# Designing a minibinder for Regulator of sigma D

The target is Regulator of sigma D, a protein from Gammaproteobacteria. Its binding site is largely helical and mixes hydrophobic side chains with acidic ones.

Target sequence: MLERCKTAQERWGGVHDIIDRWLKQRQHLIESWVTLRDLEEYTQMDTPKIQHLCELLVDYVSVGHFNVYEQLALEAQEFKDDSALKLLNELMPEIDESTEVALEFNDKYDTQKHVSAQLEALPCSMKTLAVVMAERFQLEDRLIEELHEAHSEKSA

Starting binder, 86 residues: MDEEEIEDFIRELERQEEDPDDSRNIRAILKIYLREFLYFRRLAKRSEDDSDDGDDEEKVRELKEEAKMFKEFMREDIEEAEEMRR

A model of the two together, with the target as the first chain:
Amino acid sequence: MLERCKTAQERWGGVHDIIDRWLKQRQHLIESWVTLRDLEEYTQMDTPKIQHLCELLVDYVSVGHFNVYEQLALEAQEFKDDSALKLLNELMPEIDESTEVALEFNDKYDTQKHVSAQLEALPCSMKTLAVVMAERFQLEDRLIEELHEAHSEKSA
Amino acid sequence: MDEEEIEDFIRELERQEEDPDDSRNIRAILKIYLREFLYFRRLAKRSEDDSDDGDDEEKVRELKEEAKMFKEFMREDIEEAEEMRR
């Protein structure tokens, strides 16, 4: 069968799948952060877990900027929803700033050499990351609600 | 970082890659694209805010096109990385 996705429902199902997979990445990112926070002390033996957090962090923010936000914008454009597009443009500077914080965290902990050099600062760096990412998640949830759920024929 | 510098860096990563599916190299590339994407987007926004008469409109357009190019590179690499991870 040539066309598995001929209906509009199958097209928008692809956007739902993209968002669902991305939010699972967010859950894994949060779980990785919590696992590290729950350790009482950090040693060089924790380097694999610290690098794993860095990997999940890069993956999450990359998929957001590169795939999710793009799909939300395209969806709002197809509905000619100018207020949704304005919301996206208003929130994006704060999201961008949070991505810079995430990249700075990655610079500190992305390799064994960097982890060794910055291990004492890790608790503070993780707290900064958590505050910034929690705010980012709230902005992203607003984008999903306003740009995607509008297509579900739900209105507030 | 200009286009030639980006190409040189990518070529160096490919030369250092011992496993073509090494996800650590892919993530290093993603970080570069993210930084360049954000840098050009910030420059474009500052140019819009600082210029009333738009002497820099062509520069703003070029900066936005640079950011769009890095976004397209990220899309291709992320899709490849996700397919390999499963």

All structures and outcomes here are computed by a structural model, and none is verified by experiment. Each candidate adds mutations to the reference, the best design so far, and replaces it only by ranking better. Mutations always refer to the binder.

## K45R + K68Q

Binder K45, in helix 2, only grazes target P93, while K68, in helix 3, has no steady contact. What do arginine and glutamine do here?

Prediction: The candidate ranks better and becomes the reference. R45 rests on target P93 and forms a salt bridge with D96, while Q68 makes no steady contact. Arginine's longer reach plausibly helps, though neither mutation is tested alone.

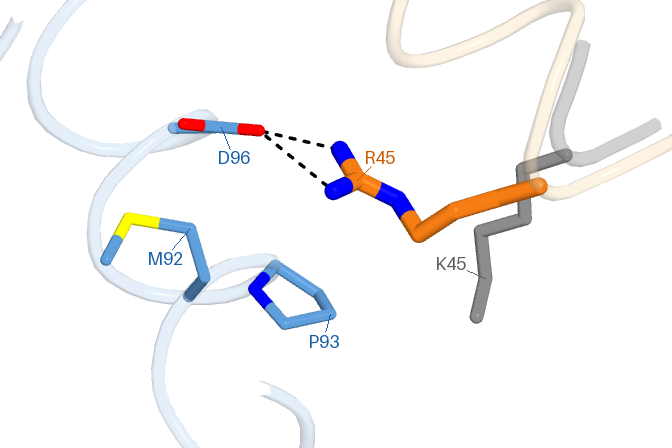
K45R beside target M92, P93 and D96, with the old side chain gray, the new one orange and target residues blue. Dashes in these pictures mark polar contacts in a single prediction; some don't hold up in repeat predictions, and the text doesn't count them.

## K64R + K71I

Neither of these helix 3 lysines touches the target steadily in the reference. How does the pair of replacements fare?

Prediction: It scores above the reference, and both mutations carry forward. R64 lies against target F66 and pairs with E70, while I71 meets S62, V63 and F66. Binder Y33 also gains contact with F66. Covering that aromatic ring and adding a charge pair may both contribute.

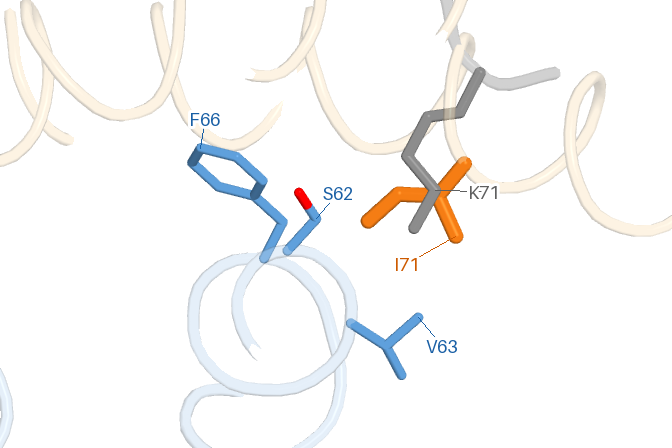
K71I with target S62, V63 and F66.

## R41W + R64H

Binder R41, in helix 2, hydrogen-bonds to target H65, touches M92 and forms a salt bridge with D96. R64 contacts target F66 and E70. Can rings stand in for these arginines?

Prediction: This candidate ranks far worse, and the model cannot place it reliably. Tryptophan is uncharged and histidine mostly so, which probably costs both salt bridges.

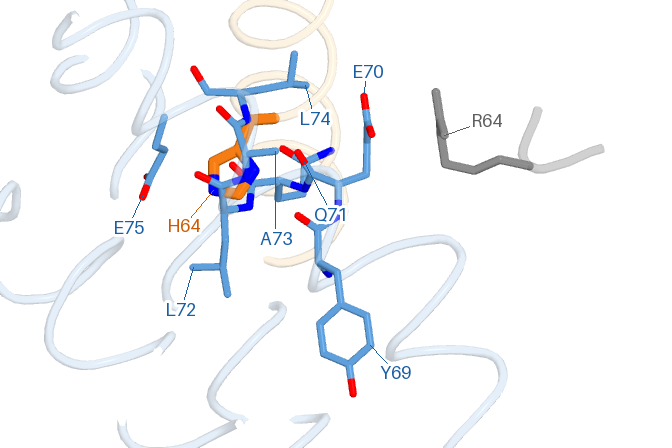
R64H, laid onto the reference's pose, near target Y69, E70 and Q71.

## Y33F + F37I

In helix 2, binder Y33 touches target F66, and F37 touches both H65 and F66. What follows from removing a hydroxyl and a ring?

Prediction: The mutations are expected to reduce affinity. Both new residues still meet target F66, but I37 misses H65, and binder R41 loses its hydrogen bond to that histidine. A flat ring at position 37 may fit this surface better than a branched chain.

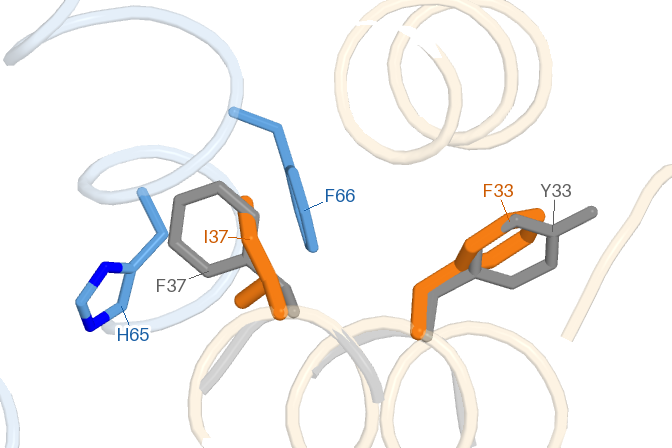
Y33F + F37I beside target H65 and F66.

## K31M + R64E

Binder K31, in helix 2, touches target V58, hydrogen-bonds to N106 and pairs with D110. R64 pairs with target E70. What happens when one charge is removed and the other reversed?

Prediction: The ranking is essentially unchanged, so the reference stays. M31 lies against target V58, L103 and N106. E64 keeps F66 but sits near the like-charged E70, which gains a hydrogen bond from binder Q68. These new contacts may offset the lost salt bridges, neither of which appears essential.

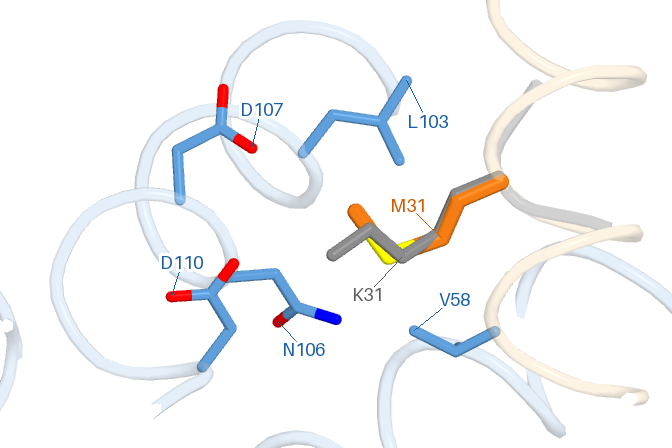
K31M among target V58, L103, N106, D107 and D110.

## L34Y + R41K

Binder L34, in helix 2, nestles among target V61, S62, H65, F66 and L103. R41 engages target H65, M92 and D96. How do a larger ring and a shorter positive side chain compare?

Prediction: The candidate scores far below the reference, with no dependable binding pose. Tyrosine may crowd the leucine's niche, and lysine may fail to span H65 and D96 as arginine does.

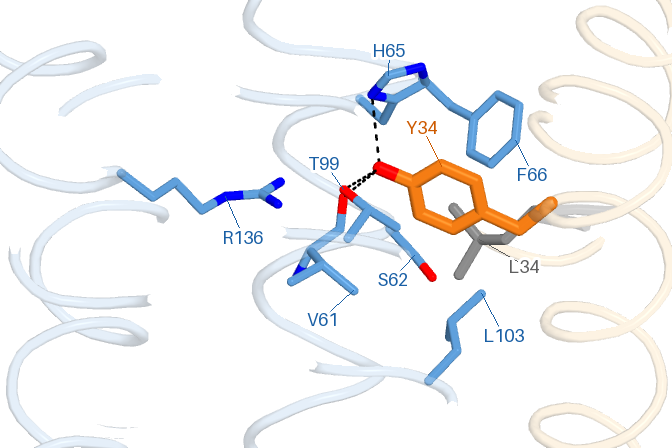
L34Y with target V61, S62, H65, F66, T99 and L103.

## R45G + A67F

Binder R45 contacts target P93 and D96, while A67, in helix 3, touches F66. What comes of removing one side chain and enlarging the other?

Prediction: A large reduction in affinity is expected. G45 makes no steady contact, and glycine tends to weaken helices. F67 touches target F66, but binder L30 no longer does, suggesting that the added bulk disturbs neighboring packing. Either mutation could be responsible.

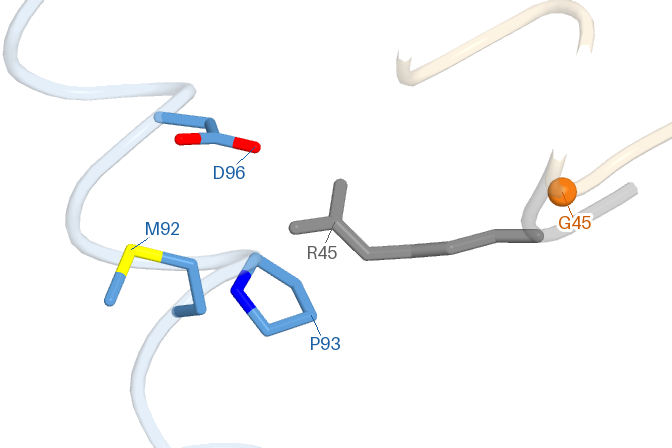
R45G near target M92, P93 and D96.

## K31R + A67L

Binder K31 contacts target V58, N106 and D110, and A67 touches F66. What is the effect of lengthening both?

Prediction: The pair ranks far worse. R31 keeps the salt bridge to target D110 but lacks the hydrogen bond to N106. L67 meets target F66, while binder L30 and Y33 lose it. With both leucine and phenylalanine at position 67, crowding is a reasonable suspicion, although neither is isolated.

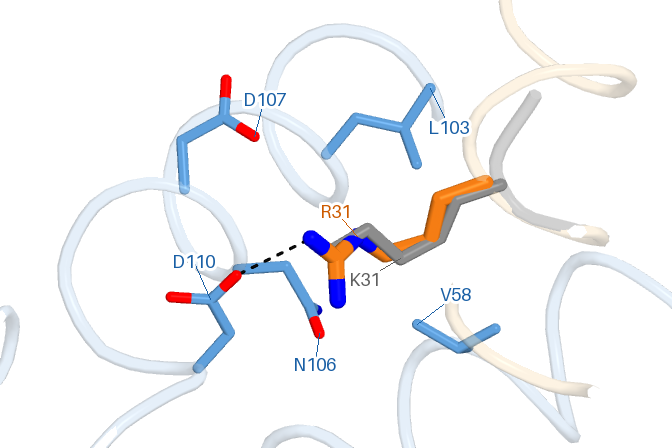
K31R beside target V58, L103, N106, D107 and D110.

## L34Y + R64N

Binder L34 sits between target V61, H65, L103 and their neighbors, and R64 contacts F66 and E70. How does tyrosine fare with asparagine as its partner?

Prediction: This combination falls far below the reference. Y34 adds hydrogen bonds to target T99 and the backbone of V61, while N64 hydrogen-bonds to E70 without a salt bridge. Binder Y33 loses target F66. Since position 64 tolerates glutamate in another pairing, tyrosine is the likelier cause, perhaps too bulky despite its extra bonds.

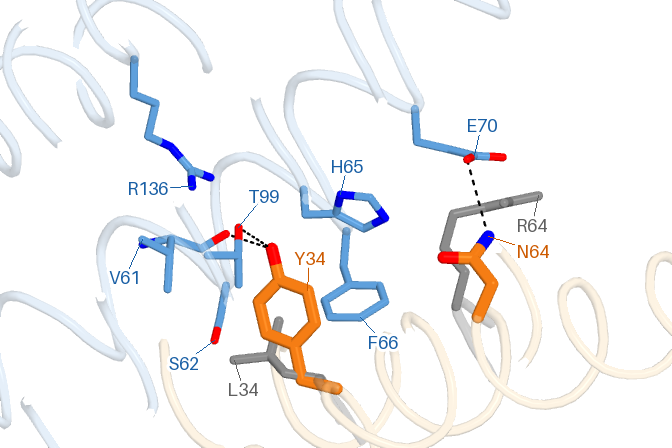
L34Y + R64N with target V61, H65, F66, E70 and T99.

## R27Y + Q68L

Binder R27, in helix 2, touches target V58 and forms salt bridges with E55 and D59. Q68 now touches target F66 and hydrogen-bonds to its backbone. What do less polar residues bring?

Prediction: They are expected to enhance affinity, and both enter the reference. Y27 lies on target E55 and V58, and L68 on N67. Binder R75 takes up a salt bridge with target D59, L30 gains V58, and E82 forms a backbone hydrogen bond with H52. The benefit may come from this wider rearrangement, even though a few other contacts lapse.

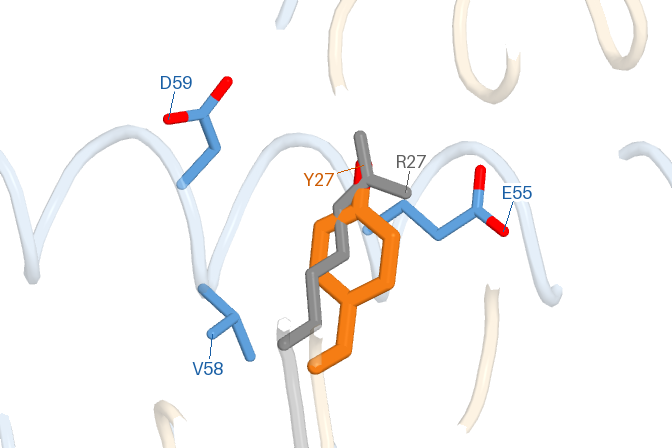
R27Y beside target E55, V58 and D59.

## Y33I + A67G

Binder Y33 and A67 both rest against target F66. How does shrinking both affect the design?

Prediction: It ranks worse. I33 retains contact with target F66, but G67 hardly reaches it, and glycine may loosen helix 3. Binder M1, F9 and I10 also lose their contacts with target M45 or Q44. Thinner cover over F66 is a possible cause.

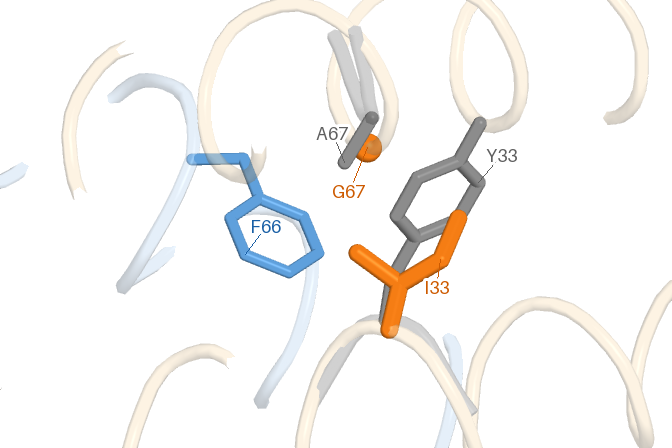
Y33I + A67G around target F66.

## I26A + Y33I

Binder I26, in helix 2, makes no steady target contact, whereas Y33 touches F66. Where does this pair rank?

Prediction: It scores far below the reference. A26 stays off the target, I33 only brushes F66, and binder M1, I6 and F9 lose target M45. I26 may support the binder's own fold. Every candidate replacing Y33, even with phenylalanine, ranks worse, hinting that tyrosine suits this position.

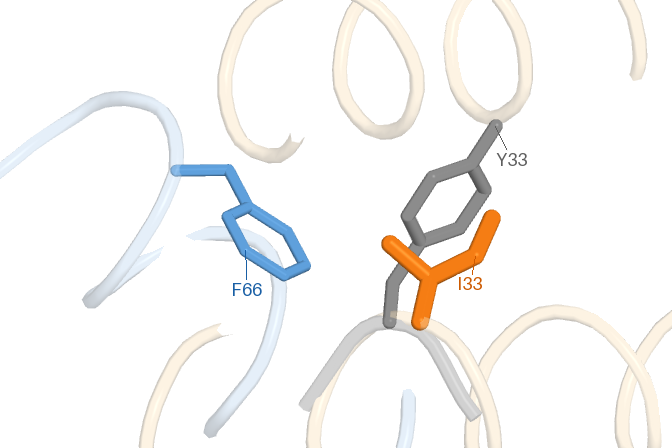
Y33I beside target F66.

## Y39K + S47T

Neither binder Y39, in helix 2, nor S47, in a loop, contacts the target steadily. Do mutations here matter?

Prediction: Affinity is expected to drop sharply. The new residues also stay off the target, yet binder I6, I10 and E17 lose interactions with target M45, Q44 and Q112, respectively. Direct contacts do not explain this, though a disturbed fold might.

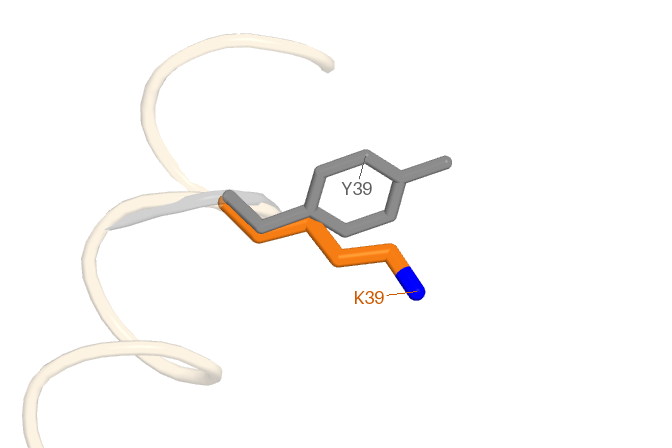
Y39K, with no target residue close enough to draw.

## E4P + L68Q

Binder E4, in helix 1, has no steady target contact, and L68 touches target N67. What results from adding proline and restoring glutamine?

Prediction: The design ranks far worse. Q68 hydrogen-bonds to target N67 and P4 makes no steady contact, while binder M1, I6 and F9 let go of target M45. Proline may distort the start of helix 1, but the loss of leucine could also count.

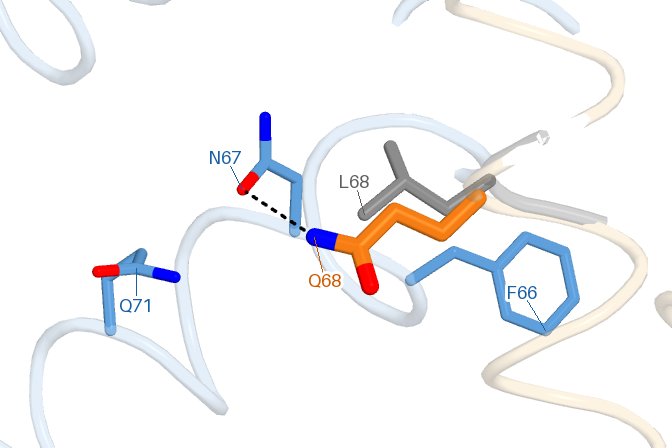
L68Q near target F66, N67 and Q71.

## E17V + K31Y

Binder E17, in helix 1, touches target T111 and hydrogen-bonds to the backbone of Q112. K31 now contacts target V58, L103 and N106 and pairs with D107 and D110. How do uncharged replacements perform?

Prediction: They score far below the reference, and no reliable pose emerges. Valine cannot make the glutamate's side-chain hydrogen bond. Because methionine is tolerated at position 31 in another pairing, tyrosine's shape may matter more than the lost charge.

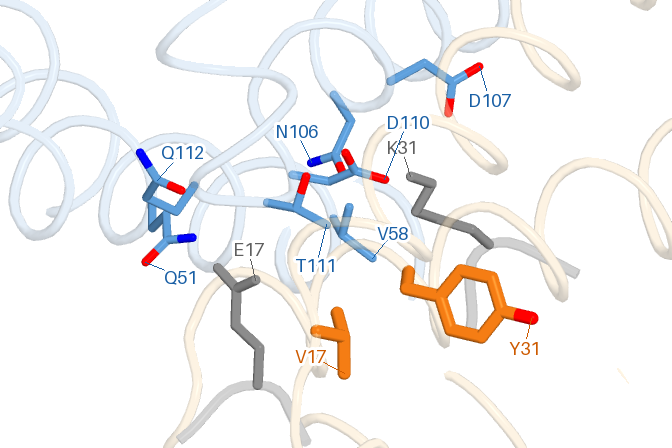
E17V + K31Y, laid onto the reference's pose, near target V58, N106, D107, D110, T111 and Q112.

## The resulting design

The best design differs from the start by R27Y + K45R + K64R + K68L + K71I. It ranks far better than the start, and its predicted interface is confident.

Final sequence: MDEEEIEDFIRELERQEEDPDDSRNIYAILKIYLREFLYFRRLARRSEDDSDDGDDEEKVRELREEALMFIEFMREDIEEAEEMRR

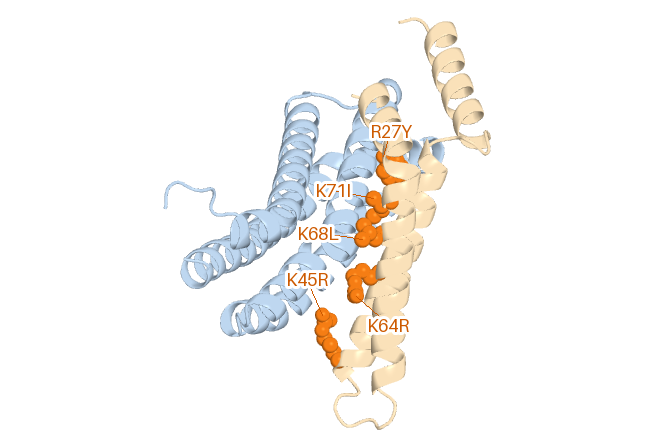
The whole complex, target pale blue and binder pale orange, with side chains that differ from the start as orange spheres.

## What this target wants

The predictions favor close hydrophobic packing around target F66 and H65. The binder supplies aromatic Y33 and F37, aliphatic L34 and I71, and small A67. Nearby, binder Y27 and L30 cover target V58, and L68 meets N67.

They also favor positive side chains facing the target's acids: binder R41 and R45 at D96, R42 at E100, and K31 and R35 near D107. The charges at binder positions 31 and 64 look negotiable, and position 27 can do without one. Helix 1 adds hydrophobic contacts around target M45 and a hydrogen bond from binder E17 to Q112.

The predictions discourage extra bulk at binder positions 34 and 67, replacing Y33 or R41, and putting glycine or proline in the helices. Even residues off the interface, such as binder I26 and Y39, deserve caution. Because all mutations come in pairs, these preferences remain inferences.